The target is the ATP-dependent Clp protease adaptor ClpS from Canibacter zhoujuaniae.

Target sequence: MSGAAGKQWQVVMHNCPVLVYGYVFSVLLELTEFTRKEITGFVNEAHNFGSCELYTGDKEQAWLLAERLHGYGIIATLQELP

Starting minibinder: SLENKPFLLKRTPDGRFRVYEVDNRTGEEIPVGDPSRTYTREEAYALVKERALELMEENGMRFSRRALDALKRSKLTERERIFLNRLIALLQ

Predicted starting complex, target first:
Amino acid sequence: MSGAAGKQWQVVMHNCPVLVYGYVFSVLLELTEFTRKEITGFVNEAHNFGSCELYTGDKEQAWLLAERLHGYGIIATLQELP
Amino acid sequence: SLENKPFLLKRTPDGRFRVYEVDNRTGEEIPVGDPSRTYTREEAYALVKERALELMEENGMRFSRRALDALKRSKLTERERIFLNRLIALLQ
């Protein structure tokens, strides 16, 4: 069904000068429950297209993820979805 | 430094964006770029990347022990190695 069940928040990870493939892969493996296959997909997408939509969901989890990524120098943006 | 300062994009009614740095401890939203204008999505992403690079050059960045170990075992391109070495030097 359509419509949000509460406000959704999106975390976008950006390709940046520090987006070293092995480094980012290892950070995502440490910080998330994503599988290695999923992480490979995210890192490839950011590398090839400049960014990837890493997470959509709960505000608290989105902000926490973005904060943690920034703690490792990985650029993340937060956006509340309409 | 990027320490716990996520970037926040706020959509304006025309489908463009305003860009902010956010202090996670206080919640203060500090405009990035020109506070009197809005940006397309692509412009906002570019602005964030430029601002983040400035912060990294001024303050360095920390690597987790696990990430550093993974980097030592990873095949890095020459460009990646040079860039990472520059960032590590900024931490000195």

All structures here were computed rather than measured, as was every verdict on whether a mutation strengthened, weakened or preserved binding.

The first variant was A67K, in the binder's helix, where alanine rested against the target's Y23. Its predicted affinity was higher than the starting design's, making it the incumbent, the design to mutate next and to beat. The lysine hydrogen-bonded to the backbone of target G71 and lay against Y72, while binder L84 picked up Y23. Lysine's reach probably helped: it can lay its carbon chain along a ring and still offer a charged tip to a backbone oxygen.

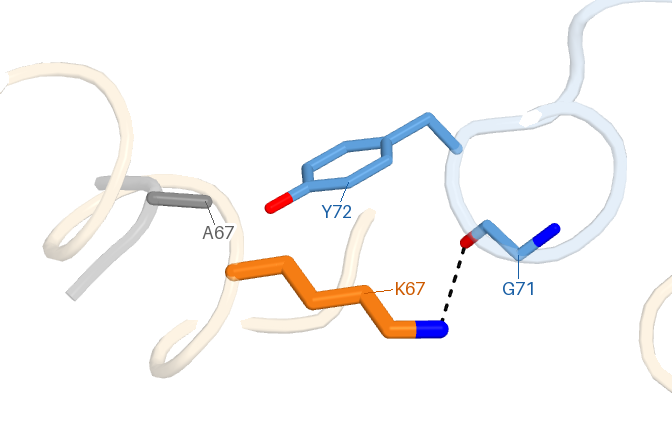
A67K near target G71 and Y72, with the old binder laid onto the new pose and the old side chain in gray, the new one in orange and target residues in blue. In every panel, a dashed line is a polar contact in that particular model; the discussion ignores those that don't recur across predictions.

Next came E3K, L8K and F83M together. Binder E3 grazed the target's E67, H70 and G71; L8, on the first strand, sat against target W9, W63 and L78; and helical F83 met target G22. My read of the prediction was a large loss in affinity, so the incumbent stayed. No reliable bound arrangement emerged. Putting a charge into L8's hydrophobic surroundings is a plausible cause, but its effect could not be separated from the others.

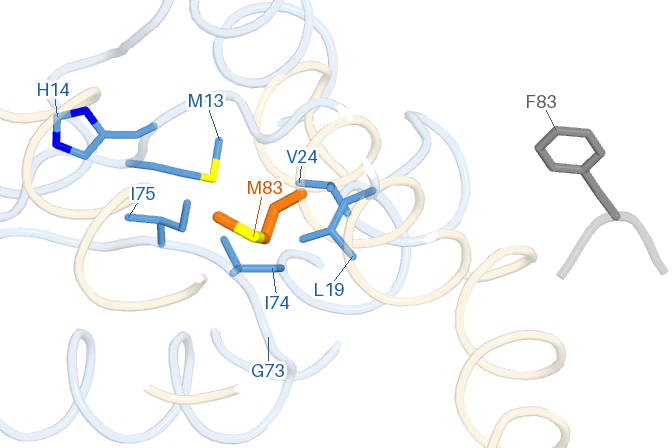
F83M, laid onto the earlier design's pose, with target M13, H14, L19, V24, G73, I74 and I75.

L76P replaced a leucine in the binder's helix that touched target S26. The predicted effect was weaker binding, and the mutation was dropped. Proline found no lasting partner, the binder shifted, and its L2 lost hold of target H70 and G73. Proline lacks the backbone hydrogen that helices use for bonding, so a distorted helix may have mattered more than the missing S26 contact.

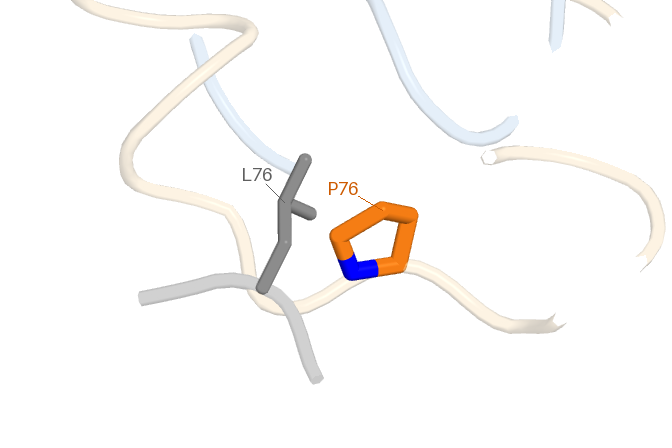
L76P, with the old binder laid onto the new pose and no target residue close enough to draw.

L8F changed only the binder leucine that nestled against target W9, W63 and L78. Predicted engagement of the target waned sharply, and the incumbent stood. The model could not place this variant with confidence. Phenylalanine is hydrophobic too, so the site probably demands a particular shape, with little room for a rigid ring. The earlier variant carrying lysine here had also lost its footing.

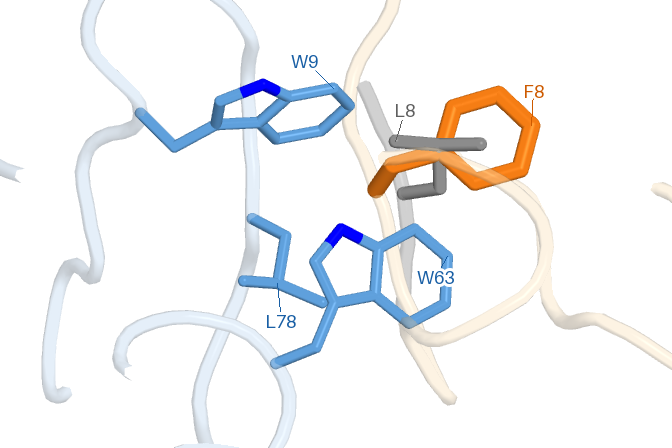
L8F, laid onto the earlier design's pose, with target W9, W63 and L78.

Another variant combined F7I, F17M and E80K. Binder F7 lay against target H70, I75 and T77 and made a backbone hydrogen bond with L78. F17, on the binder's second strand, touched target Q79, and helical E80 formed a salt bridge with target R36. Predicted affinity was far lower than the incumbent's, and all three were discarded. There was no trustworthy complex to inspect. Losing aromatic surface or placing a positive charge near R36 could each have hurt.

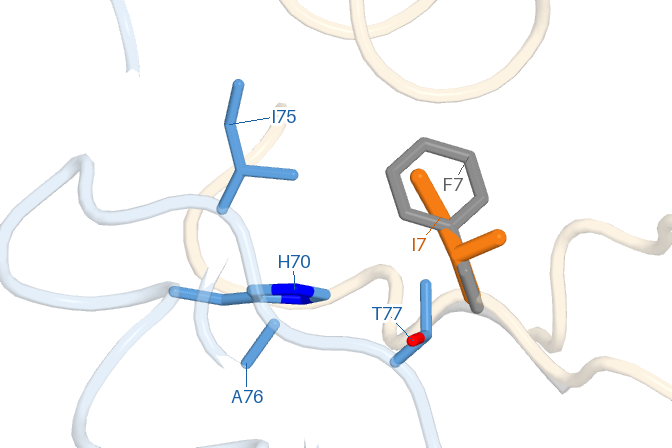
F7I with target H70, I75, A76 and T77.

E80H altered the binder's side of that R36 salt bridge alone. I read the computed result as a probable loss in affinity, and the glutamate stayed. Histidine settled against target F25, but the bridge was gone, as was a backbone hydrogen bond between binder K75 and target R36. A mostly neutral ring seemed a poor substitute for an acid beside arginine, a reading consistent with the earlier E80K variant.

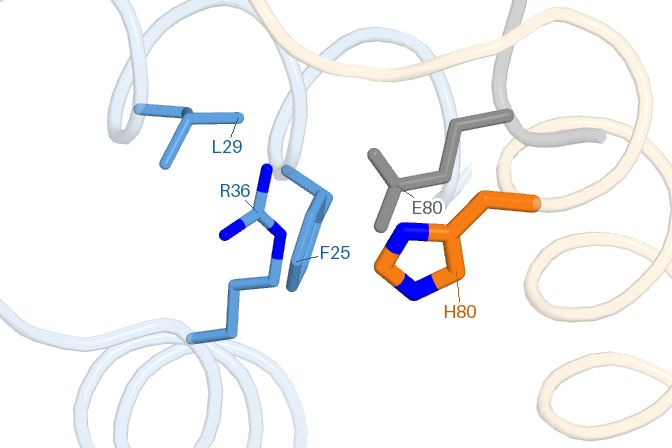
E80H with target F25, L29 and R36.

L2N, F63M and K75I were tried as a set. Binder L2, in the opening loop, touched target H70 and G73 and shared a backbone hydrogen bond with H70. In the helix, F63 leaned on target Y23, and K75 had its backbone bond with target R36. Binding was expected to get much weaker, so none was kept.

Neither N2 nor M63 held a contact, while I75 met target E30. Binder F7 gained a backbone bond with target A76, but binder N24 lost its hydrogen bond to target E67, and binder L71 and L76 left target Y72 and S26. These scattered losses probably added up, with no one mutation clearly responsible.

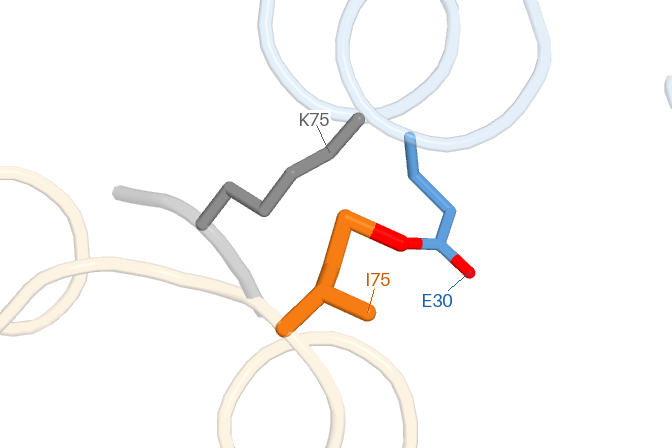
K75I near target E30, with the old binder laid onto the new pose.

The next set was E3Q, F7T and L9H. Binder E3 only brushed the target, whereas F7 covered target H70, I75 and T77, L9 touched T77, and both paired through their backbones with target L78. Modelled engagement fell steeply, leaving the incumbent in place. No convincing binding mode was found. Making two side chains on the pairing strand more polar may have undermined it, although neither change was tested alone.

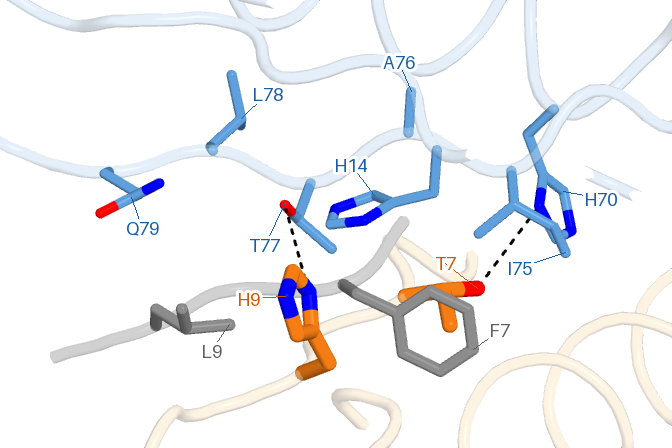
F7T and L9H with target H14, H70, I75, A76, T77, L78 and Q79.

K67R swapped the binder lysine that bonded to target G71's backbone and rested on Y72. Predicted affinity was similar to the incumbent's, and lysine was retained. Arginine preserved both interactions and also nestled against G71. Elsewhere, binder L68 reached target Y23 and binder K75 formed a salt bridge with target E33, to no evident benefit. Either long, positive side chain apparently served here.

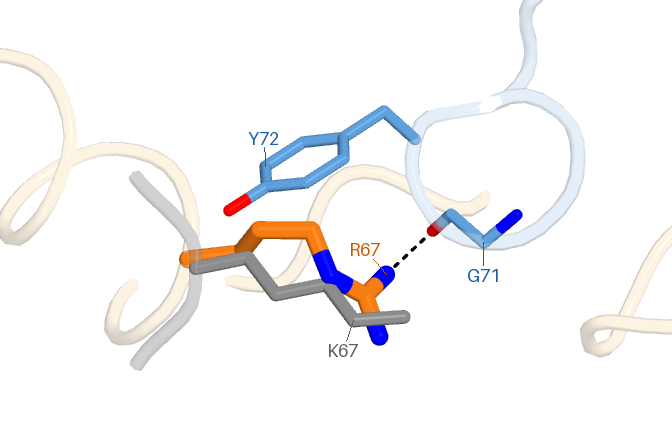
K67R with target G71 and Y72.

N24Q, K67L and L76Q followed. The binder's loop residue N24 hydrogen-bonded to target E67, K67 engaged target G71 and Y72, and L76 touched target S26. My reading was a large drop in predicted affinity, and the set was rejected. Its position on the target was left unresolved. Leucine cannot make lysine's side-chain hydrogen bond, and glutamine's extra length might have spoiled the bond to E67, but these remain guesses.

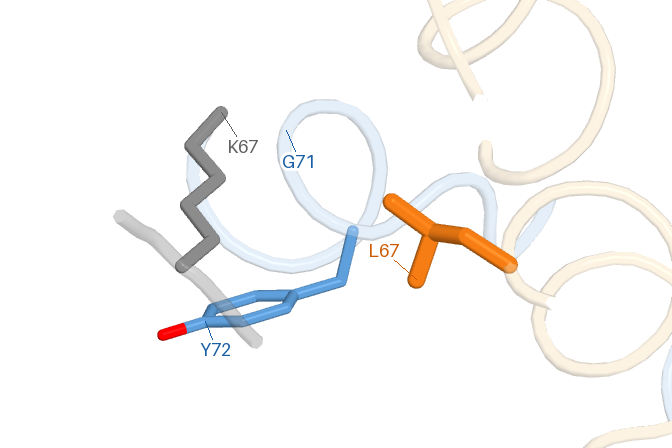
K67L, laid onto the earlier design's pose, with target G71 and Y72.

P6V changed a proline on the binder's first strand that touched target W63. The likely effect, as computed, was stronger binding, and this variant became the incumbent, carrying A67K with it. Valine kept W63 and added target A66, E67 and L78, although binder L2 lost its backbone bond to target H70 and binder Y45 left target S51. Valine's branched side chain suits strands, and it probably filled this patch beside the target's helix better than proline had.

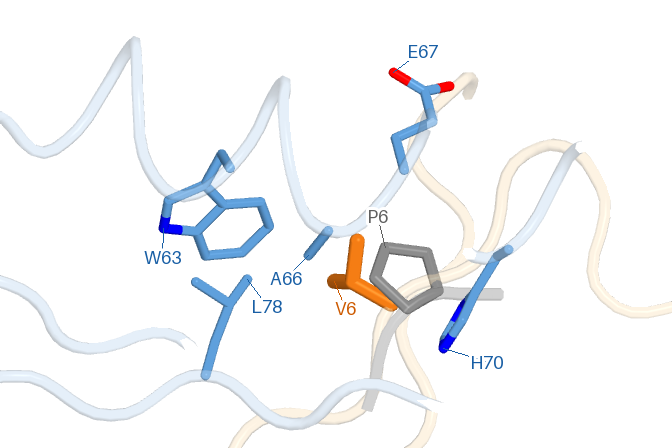
P6V with target W63, A66, E67, H70 and L78.

Y45I replaced a tyrosine in the binder's helix that covered target V12 and H14. Predicted engagement waned, so tyrosine stayed. Isoleucine reached only H14. Nearby, binder K49 came off H14 and traded its hydrogen bond to the backbone of target G50 for one to that of N15. The broad ring probably spanned this surface, and supported the lysine's position, in a way the shorter side chain could not.

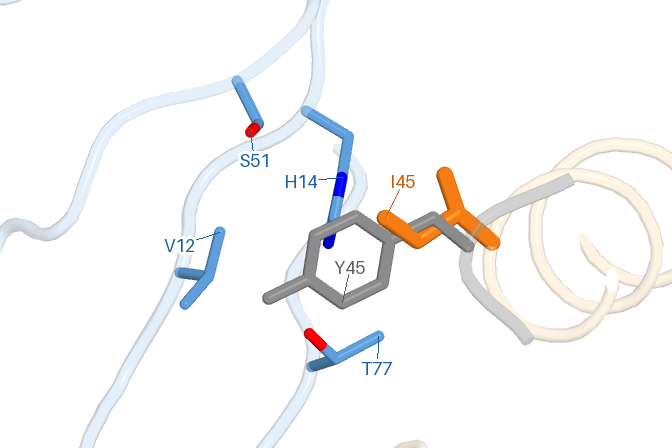
Y45I with target V12, H14, S51 and T77.

F63L changed the binder phenylalanine lying against target Y23. Affinity was predicted to be about level with the incumbent's, and the mutation was not adopted on its own. Leucine maintained the Y23 contact and also touched target Y72, suggesting that this position did not need an aromatic ring.

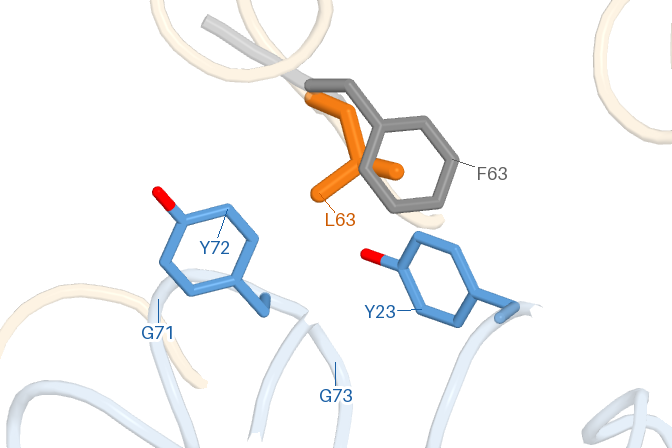
F63L with target Y23, G71, Y72 and G73.

R65K involved a helical binder residue with no persistent target contact. My read of the calculation was no real difference in affinity, and the incumbent remained. Lysine found no partner either, as might be expected when one positive side chain replaces another outside the interface.

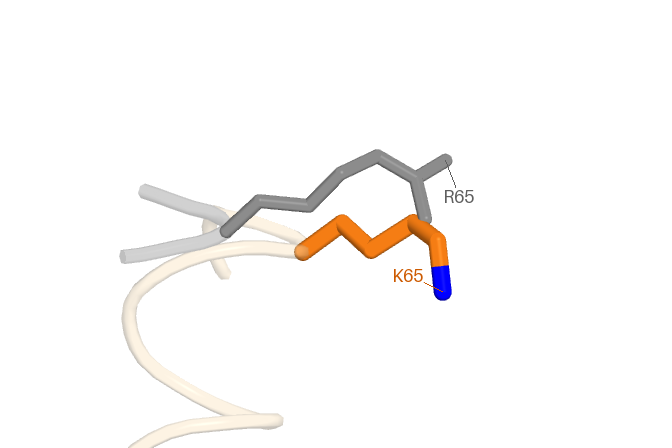
R65K, with no target residue near enough to draw.

F63L then returned alongside L71R and L76N, all in the binder's helix. F63 touched target Y23, L71 sat among target Y23, V27, E30 and Y72, and L76 met target S26. Binding was predicted to get stronger, and the variant became the incumbent with all three mutations.

The binder shifted, and none of the new side chains kept a regular contact. Binder K67 left target Y72 and binder K75 lost its bond to target R36, while R11, on the binder's first strand, gained target P82. The contacts do not readily explain the gain. Polar side chains may have suited a stretch of helix that now faced solvent, but neither L71R nor L76N was isolated.

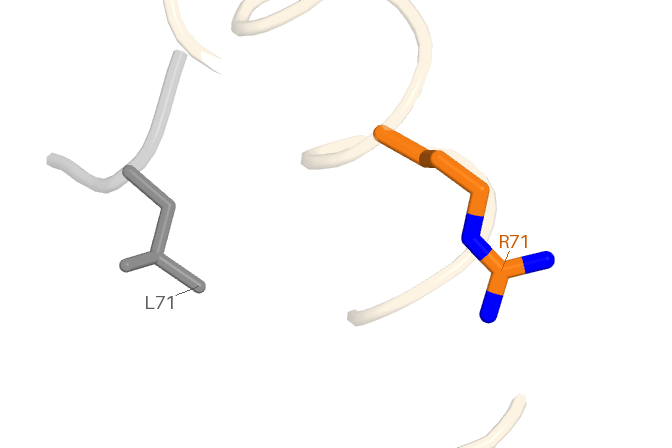
L71R, with the old binder laid onto the new pose and no target residue within drawing range.

M56F enlarged a helical binder residue that only skimmed target C16, G73 and I75. Computed engagement waned sharply, and methionine was kept. The ring pressed against target H70, G73 and I75, and the binder moved. Its K49 gained target I75, but its L2 lost target G73, and its R11 lost both P82 and a hydrogen bond to Q79. The added bulk probably pushed the binder out of a better fit.

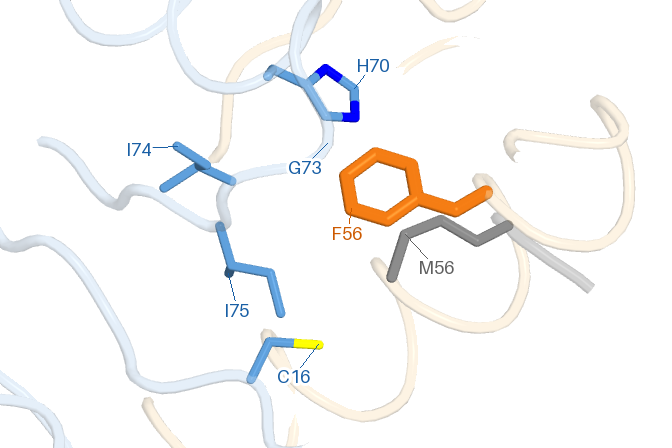
M56F with target C16, H70, G73, I74 and I75.

M56F was also tried with R71L and L87F. Binder M56 made its glancing contacts with target C16, G73 and I75, while R71 and L87 had no stable partners. Predicted affinity was lower than the incumbent's, and the set was not kept.

In a shifted pose, F56 met target V18 and G73, L71 met S26, V27 and Y72, and F87 met L19, V20 and Y23. Binder L63 regained target Y23, and binder K67 regained target G71 and Y72. The drop was smaller than with M56F alone, so the other mutations may have partly compensated, but all that extra contact did not beat the incumbent.

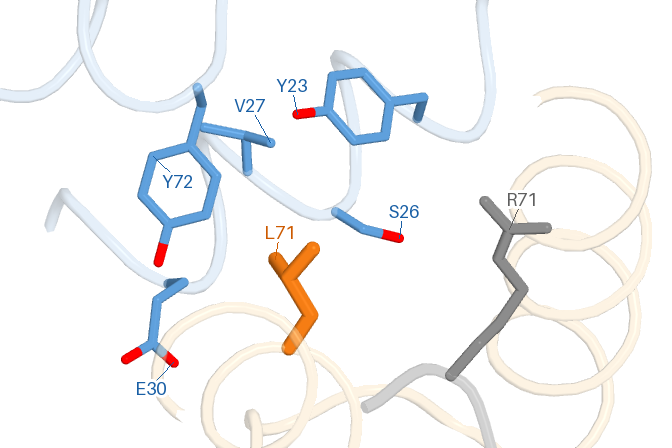
R71L with target Y23, S26, V27, E30 and Y72, the old binder laid onto the new pose.

The best design overall carried P6V, F63L, A67K, L71R and L76N. It had a confidently modelled interface and was predicted to bind far better than the starting design.

Final sequence: SLENKVFLLKRTPDGRFRVYEVDNRTGEEIPVGDPSRTYTREEAYALVKERALELMEENGMRLSRRKLDARKRSKNTERERIFLNRLIALLQ

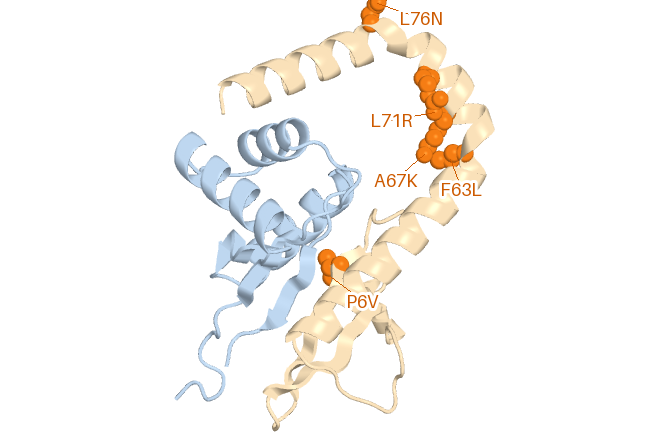
The whole final complex, with the target in pale blue, the binder in pale orange and side chains that differ from the start as orange spheres.

For this target, the predictions favor a binder strand that pairs with L78 through the backbones of binder positions 7 and 9 and presents well-fitted hydrophobic side chains. Valine at 6 suits target W63, A66 and E67, and leucine at 8 suits W9, W63 and L78. F7 and L9 cover target T77, with F7 also reaching H70, though both were changed only in combinations. Around that strand, binder L2 and K5 hold target H70, V22 meets W63, and polar N24 and R11 hydrogen-bond to E67 and Q79.

On the binder's helix, the predictions favor a broad aromatic at 45 over target V12 and H14, with K49 bonding to target G50's backbone and small hydrophobic V48 and A52 against target T77 and I75. A long positive side chain at 67 and an acid at 80 were favored in the earlier pose, but that far end of the helix made no steady contacts in the final design and accepted polar residues at 71 and 76.

The predictions argue against phenylalanine at 8 or 56, proline at 76, isoleucine at 45 and, more tentatively, polar replacements at 7 to 9. They favor a close fit around the paired strand over simply adding hydrophobic contact.